The starting design is a 65-residue minibinder that lays two helices against a largely helical target, a group II intron maturase-specific domain-containing protein from Bacillota.

Target: MQKLGVSNSYKVQKLNELIRGWINYFKIGSMKTLCAKLDSNIRYRLRMCIWKHWKTPQNRAKNLMKLGIEKNRAFHVAYAGYRIAYVCNKGAVNVAISNKRLTQFGLVSMLDYYTKRCVTC

Starting design: MSRREKERRFDRALKHATRAFRRAERRRRRRGDDDDDDELRRDYYIVGKALQEAIVAAVDYLSSQ

This is the structural model for those sequences.
């Protein structure tokens, strides 16, 4: 939020309102699977954006090590030219990366919000 | 892709998601109490995909600052 200007804050707020409205309006008991699939694809695509943002193999290896990847593996993945999809399938670390981006910009997680609403139903 | 192009894509995706949601609301209101589960699931998916694109476009644009 602290990086956002007034116009961008407004757009993020509108997007969050749509996400919440979508979940609340279509809150149908067996929608968890569909919501989870959409959220999984969002997280995958966010990891692709992050990977592109890191740009160089040096930055990619450095940031992977910061996130807890073992040094030899981080350098192997960063320099081998593997597809982003292969890199981004590594468990909770990849989820944490995606959630960090959503939190950084004040965006609502679809699955997290759906889960909270269904628990209270 | 330039920062301006990313902003334009975010704006477009947000408008598209807004329109998709309102169309789904209209379709459900027309069906009333006779809601078809398959149609409701399709509308849910259509709006969800539009929101997915808007979220990705938002992060891509805001990360370019």
């Amino acid at each position: 939020m602290q990086k956002l200007g007034v116009s961008n804050s407004y757009k993020v707020q509108k997007l969050n309102e749509l996400i919440r409205g979508w979940i609340n309006y279509f809150k149908i008991g067996s929608m968890k699977t569909l919501c989870a699939k959409l959220d999984s694809n969002i997280r995958y695509r966010l990891r692709m954006c992050i990977w592109k943002h890191w740009k160089t193999p040096q930055n990619r290896a450095k940031n992977l090590m910061k996130l807890g990847i073992e040094k030899n593996r981080a350098f192997h993945v960063a320099y081998a030219g593997y597809r982003i999809a292969y890199v981004c399938n590594k468990g909770a670390v990849n989820v944490a990366i995606s959630n960090k981006r959503l939190t950084q910009f004040g965006l609502v997680s679809m699955l997290d919000y759906y889960t909270k609403r269904c628990v209270t139903c | 892709m330039s920062r301006r192009e990313k902003e334009r894509r975010f704006d477009r995706a947000l408008k598209h998601a807004t329109r998709a949601f309102r169309r789904a609301e209209r379709r459900r209101r027309r069906r009333g109490d006779d809601d078809d589960d398959d149609e409701l699931r399709r509308d849910y998916y259509i709006v969800g995909k539009a929101l997915q694109e808007a979220i990705v476009a938002a992060v891509d644009y805001l990360s370019s600052q």

The binder's first helix runs from the target's K11 to its aromatic cluster of W22, Y25 and F26. The second follows a hydrophobic stretch from F26 and M31 past I42 to L46 and F105. The structures and binding effects described here, however plausible, are computed and not measured. Each variant alters the parent, meaning the best binder so far.

What happens with E7→D in the first helix and Q52→N in the second? The variant underperforms badly in silico. Both side chains become a carbon shorter. D7 keeps the salt bridge to the target's K11, though the binder's D11 loses its own. N52 still hydrogen-bonds to the backbone of target L38 but no longer reaches N41, so lost reach may be part of the cost.

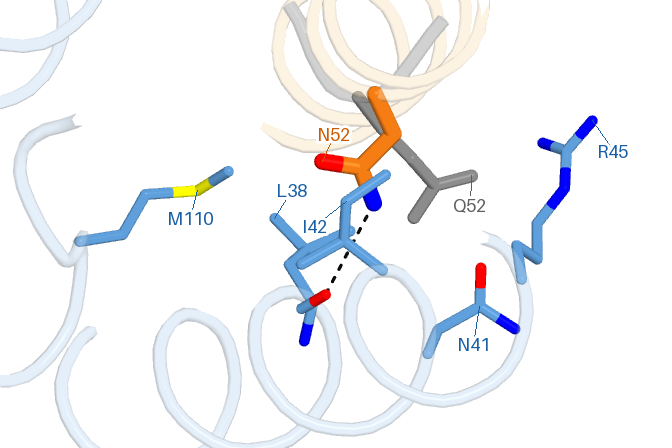
Q52→N near target L38, N41 and I42, with the old side chain gray, the new one orange and target residues blue. These views use one predicted model apiece and draw its polar contacts as dashes; the text counts only contacts that most of the models share.

How does the binder fare with R3→L, F21→H and L62→F? Together they are predicted to be very damaging. F21 lies against the target's L18, G21, W22, Y25 and F26, whereas the smaller, more polar histidine holds only L18 and W22. F62 trades target L4 for V12, and position 3 is peripheral either way. Poorer cover of the aromatic cluster is a likely cause, though it is not isolated.

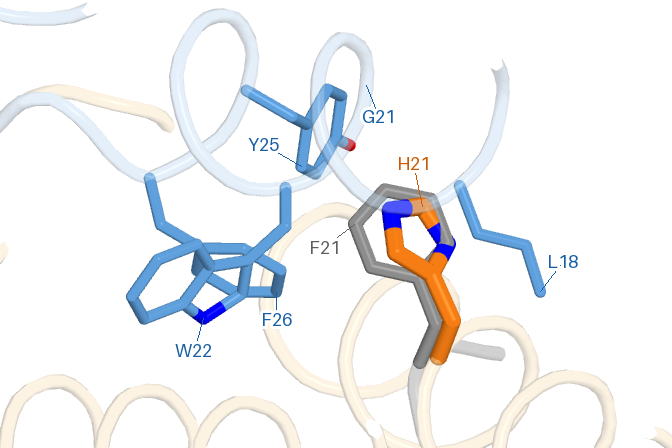
F21→H beside target L18, G21, W22, Y25 and F26.

What do F10→W, R28→L and A58→Y do together? They are predicted to be tolerated, with no clear gain. W10 adds target N8 and V12, and Y58 settles against V12, L15 and L107 while hydrogen-bonding to the backbone of F105. However, L28 cannot make arginine's hydrogen bond to the backbone of target Y25, and the binder's F21 slips off W22. Gains and losses may cancel.

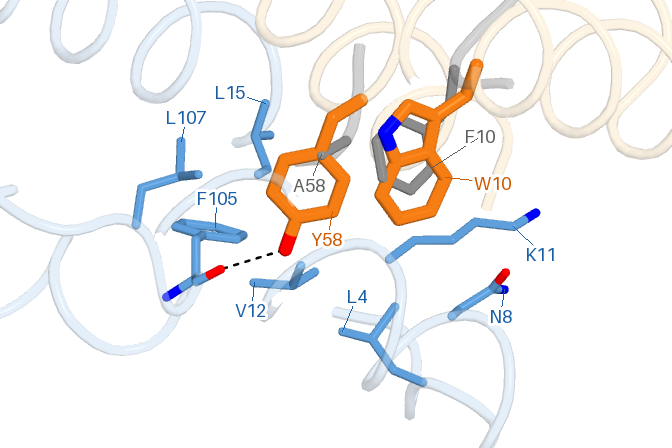
A58→Y and F10→W among target N8, K11, V12, L15, F105 and L107.

What about Y44→M alone, in the second helix? This variant outperforms the parent in silico and takes its place. Tyrosine contacts the target's W22, F26, M31 and L34. Methionine keeps F26, M31 and a backbone hydrogen bond with W22, and newly reaches I28. A flexible nonpolar chain probably fits this hydrophobic patch better than a rigid ring with a hydroxyl.

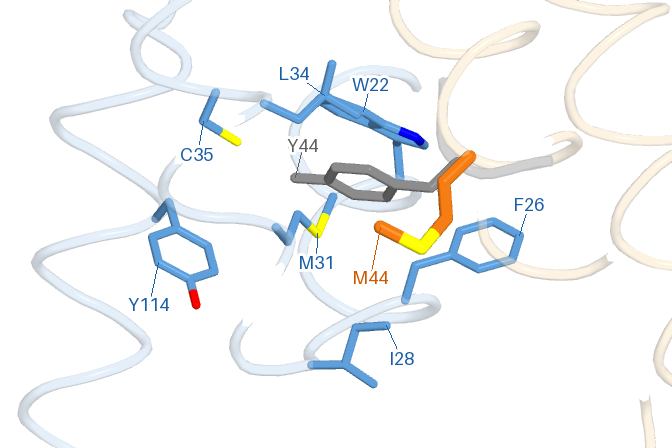
Y44→M amid target W22, F26, I28, M31 and L34.

What follows from M44→L at the same position? The change is predicted to be damaging. Leucine touches target W22, F26 and I28 but loses M31, and the binder's F21 leaves Y25. Hydrophobicity alone seems insufficient: of the three residues, only the long, unbranched methionine spans both I28 and M31. M44 stays.

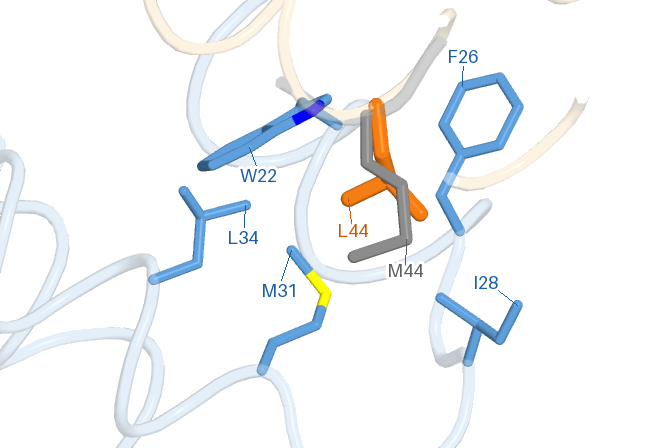
M44→L with target W22, F26, I28, M31 and L34.

How do A54→H and A58→R, a turn apart on the second helix, turn out? The variant falls far below the parent in silico, and no reliable bound arrangement emerges. In the parent, A54 sits against target L15, and A58 grazes L15 and L107. Larger polar groups plausibly suit this nonpolar surface poorly. Bulk at 58 is an unlikely explanation by itself, since a variant with tyrosine there was tolerated.

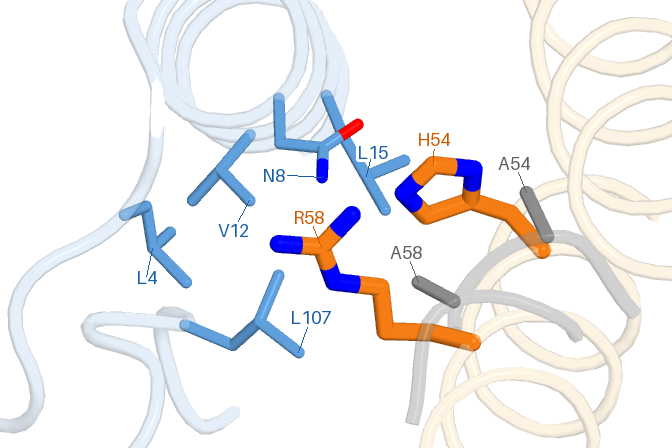
A58→R and A54→H laid onto the parent's pose, near target V12, L15 and L107.

What is the effect of E25→K, R41→Q and I55→A? The combination is predicted to be advantageous, and all three changes carry forward. K25 rests against target Y25 as glutamate did, and Q41 forms a hydrogen bond with target S30, which arginine only brushed. A55 keeps I42 but gives up L15, I19 and M110, while the binder's M44 gains W22. A smaller residue might let the helix seat differently, but the contacts do not clearly explain the gain.

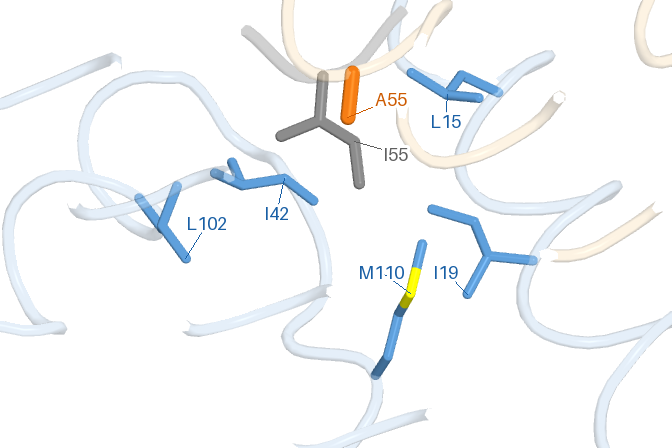
I55→A facing target L15, I19, I42 and M110.

Where do A54→N and V59→S leave the design? It underperforms severely in silico, and its placement on the target becomes uncertain. The parent's A54 and V59 meet target L15 and L46, respectively. Polar groups pressed against leucines would shed water without finding hydrogen-bond partners, which could account for the result, though either change might dominate.

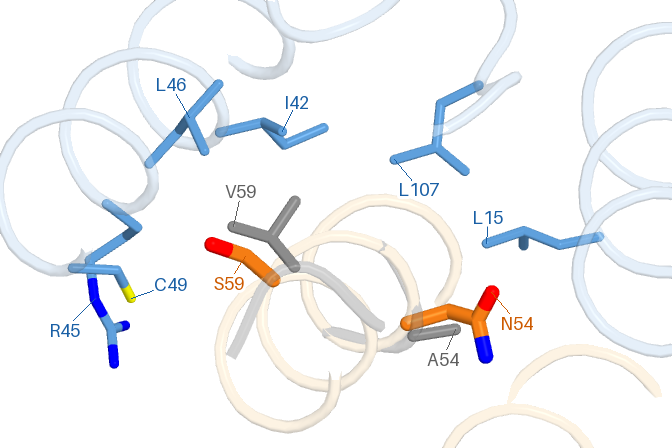
V59→S and A54→N superposed on the parent's pose, near target L15, I42, R45 and L46.

What comes of F21→Y, K25→N and, at the binder's C-terminus, Q65→L? The set is predicted to be damaging. Y21 keeps target G21 and W22 and gains L18, but loses Y25. N25 still touches Y25, and L65 only skims the target's Q2 and N8. As with histidine, a more polar ring at 21 comes away from Y25, which hints at a preference for phenylalanine without proving it.

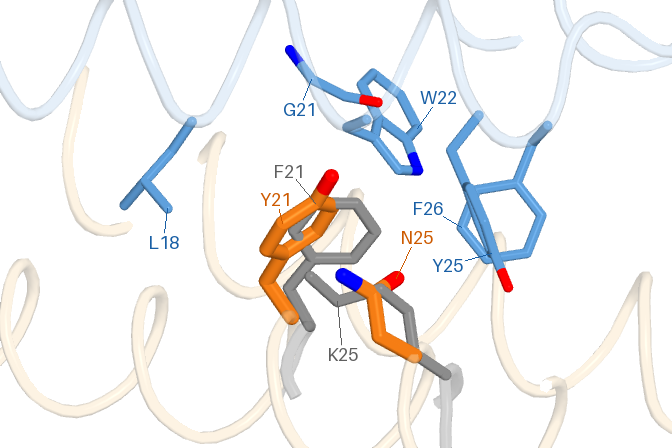
F21→Y and K25→N alongside target L18, G21, W22, Y25 and F26.

How does the second helix respond to Q41→M, G48→S and V59→K? The predicted damage is large, and the binder finds no dependable position. Methionine cannot reproduce Q41's hydrogen bond to target S30, and serine adds a polar group near W22 and L38. Lysine puts a positive charge where valine met target L46, close to R45. Like the serine variant at 59, this suggests that the position should stay nonpolar.

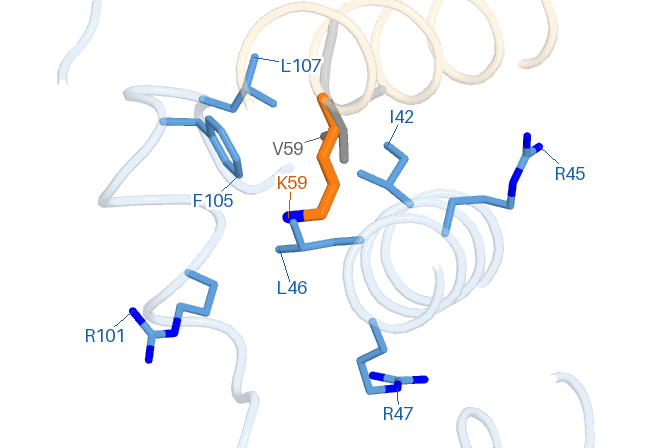
V59→K placed on the parent's pose, near target I42, R45, L46 and F105.

What results from L40→F, L51→K and V56→N? This variant underperforms by a wide margin in silico, with no trustworthy model of the complex. In the parent, L40 touches target F26, L51 nestles among L18, I19 and W22, and V56 meets I42 and R45. Burying a charge at 51 is the most obvious suspect, although the other changes may contribute.

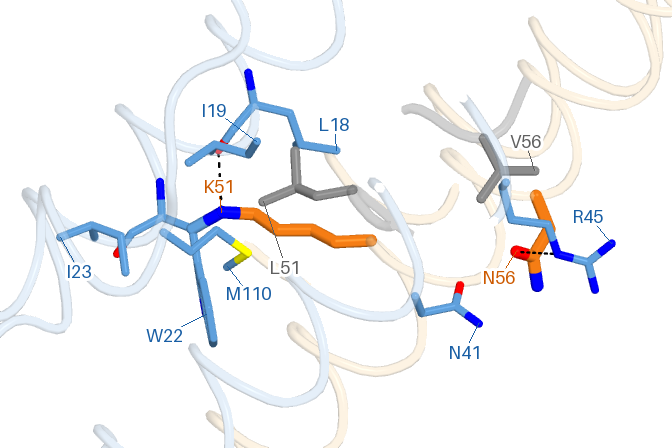
L51→K and V56→N with target L18, I19, W22, N41 and R45.

What do V56→F and S63→V bring to the later turns of the second helix? The pair outperforms the parent in silico, and both are kept. F56 retains target I42 and R45 and adds N41. Where serine touched only F105, V63 also meets C49, I50 and H53, and its backbone hydrogen-bonds with H53. The binder's V59 gains R45 and C49, and its D60 forms a salt bridge with R45. Fuller nonpolar coverage of this target helix probably helps, though the credit cannot be divided.

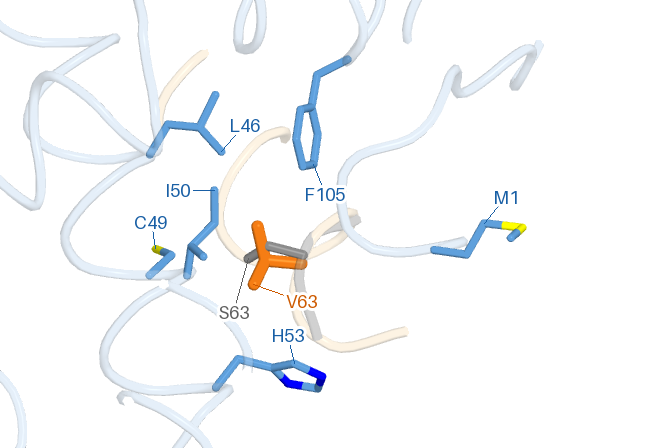
S63→V among target L46, C49, I50, H53 and F105.

What happens when G48→F is paired with S64→L? The changes are predicted to be damaging. F48 reaches target W22 and L34, and L64 makes a backbone hydrogen bond with H53. Meanwhile the binder's V59, L62 and V63 lose their packing against C49, F105 and H53, respectively. The added bulk may shift the helix enough to loosen its end.

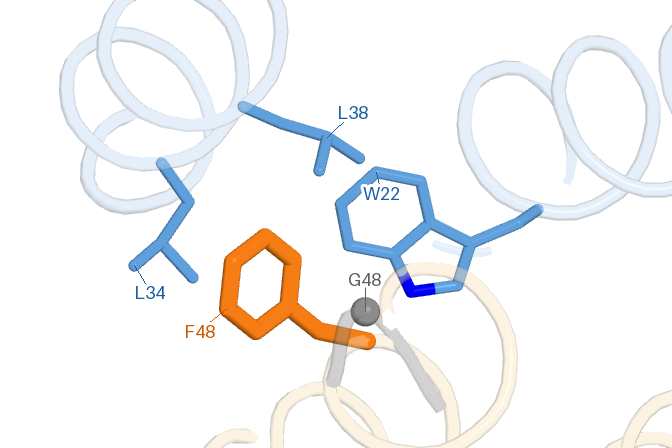
G48→F next to target W22, L34 and L38.

How does R9→Q in the first helix compare? In silico it performs about as well as the parent. Arginine lies near the like-charged target R45, while glutamine makes no lasting contact. The apparent repulsion seems to cost little, and the parent keeps R9.

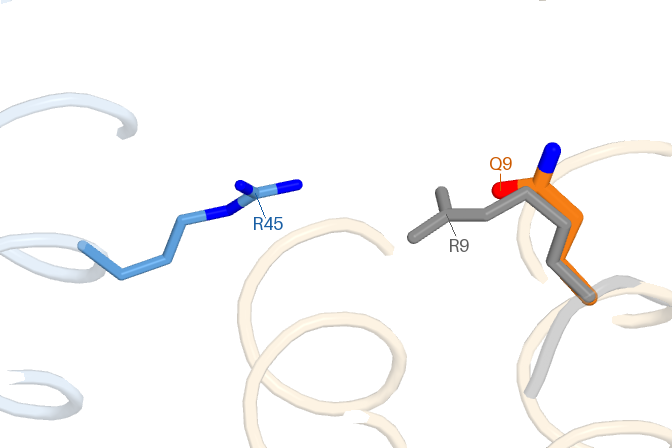
R9→Q and the target's R45.

What about E7→M together with L40→M? Both are predicted to be tolerated as a pair, leaving the parent in place. M7 gives up the salt bridge to target K11, while M40 keeps F26 and adds I28. Either the two effects offset each other or neither matters much.

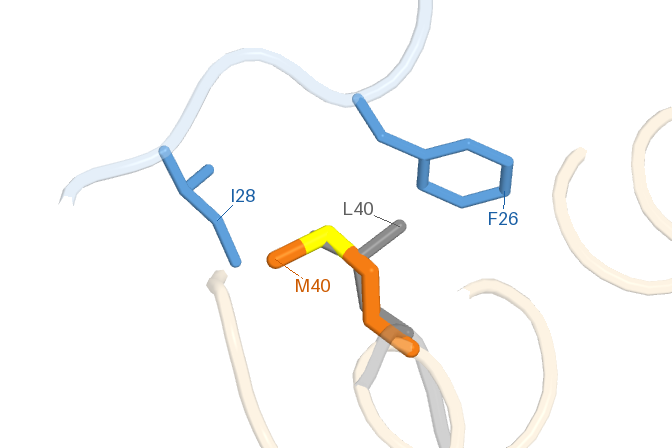
L40→M beside target F26 and I28.

What is the outcome of F10→Y, M44→Y and D60→Y? The variant strongly underperforms in silico. Y10 hydrogen-bonds to the backbone of target K11 and exchanges V12 for L15. Y44 loses I28, undoing a change that helped on its own. Y60 touches C49 but forfeits the salt bridge to R45, which the binder's E53 picks up, and V59 loses R45 and C49. The return to tyrosine at 44 probably explains part of the drop.

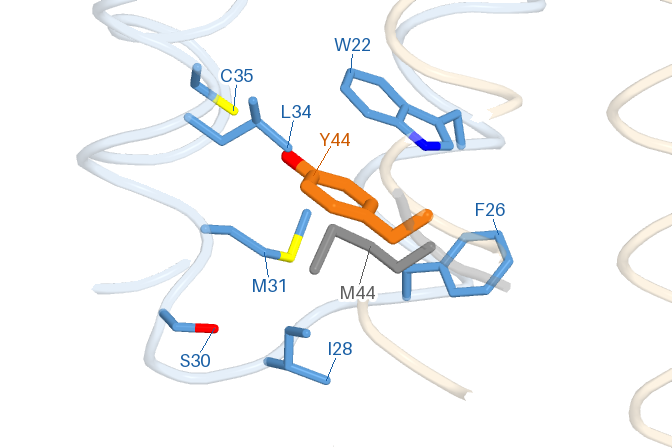
M44→Y amid target W22, F26, I28, M31 and L34.

The best design overall carries E25→K, R41→Q, Y44→M, I55→A, V56→F and S63→V. It far outperforms the starting design in silico, and its interface is modelled with confidence.

Final design: MSRREKERRFDRALKHATRAFRRAKRRRRRRGDDDDDDELQRDMYIVGKALQEAAFAAVDYLVSQ

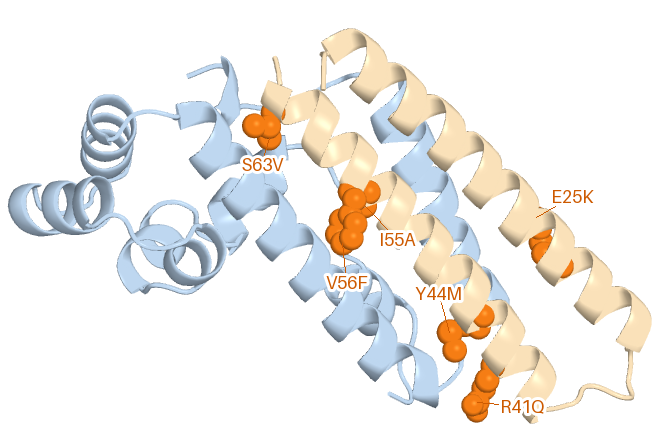
The final complex, with the target pale blue, the binder pale orange and side chains that differ from the start as orange spheres.

For this target, the predictions favor a long, mostly nonpolar binder face. At the aromatic cluster, they favor phenylalanine at binder position 21 and flexible methionine at 44, the one gain traced to a single change. In the middle, they favor leucine at 51 against target L18, I19 and W22, small residues at 48, 54 and 55, and a glutamine at 52 long enough to reach N41. Farther along, they favor F56, V59 and V63 covering the target helix from N41 to H53, with an acidic residue near R45. Binder positions 9 and, less certainly, 7 appear more forgiving.

Most of these preferences are inferred from grouped changes. The predictions argue against polar or charged side chains at 51, 54 and 59, more polar rings at 21, tyrosine or leucine at 44, and added bulk that wins a local contact while loosening the rest of the helix.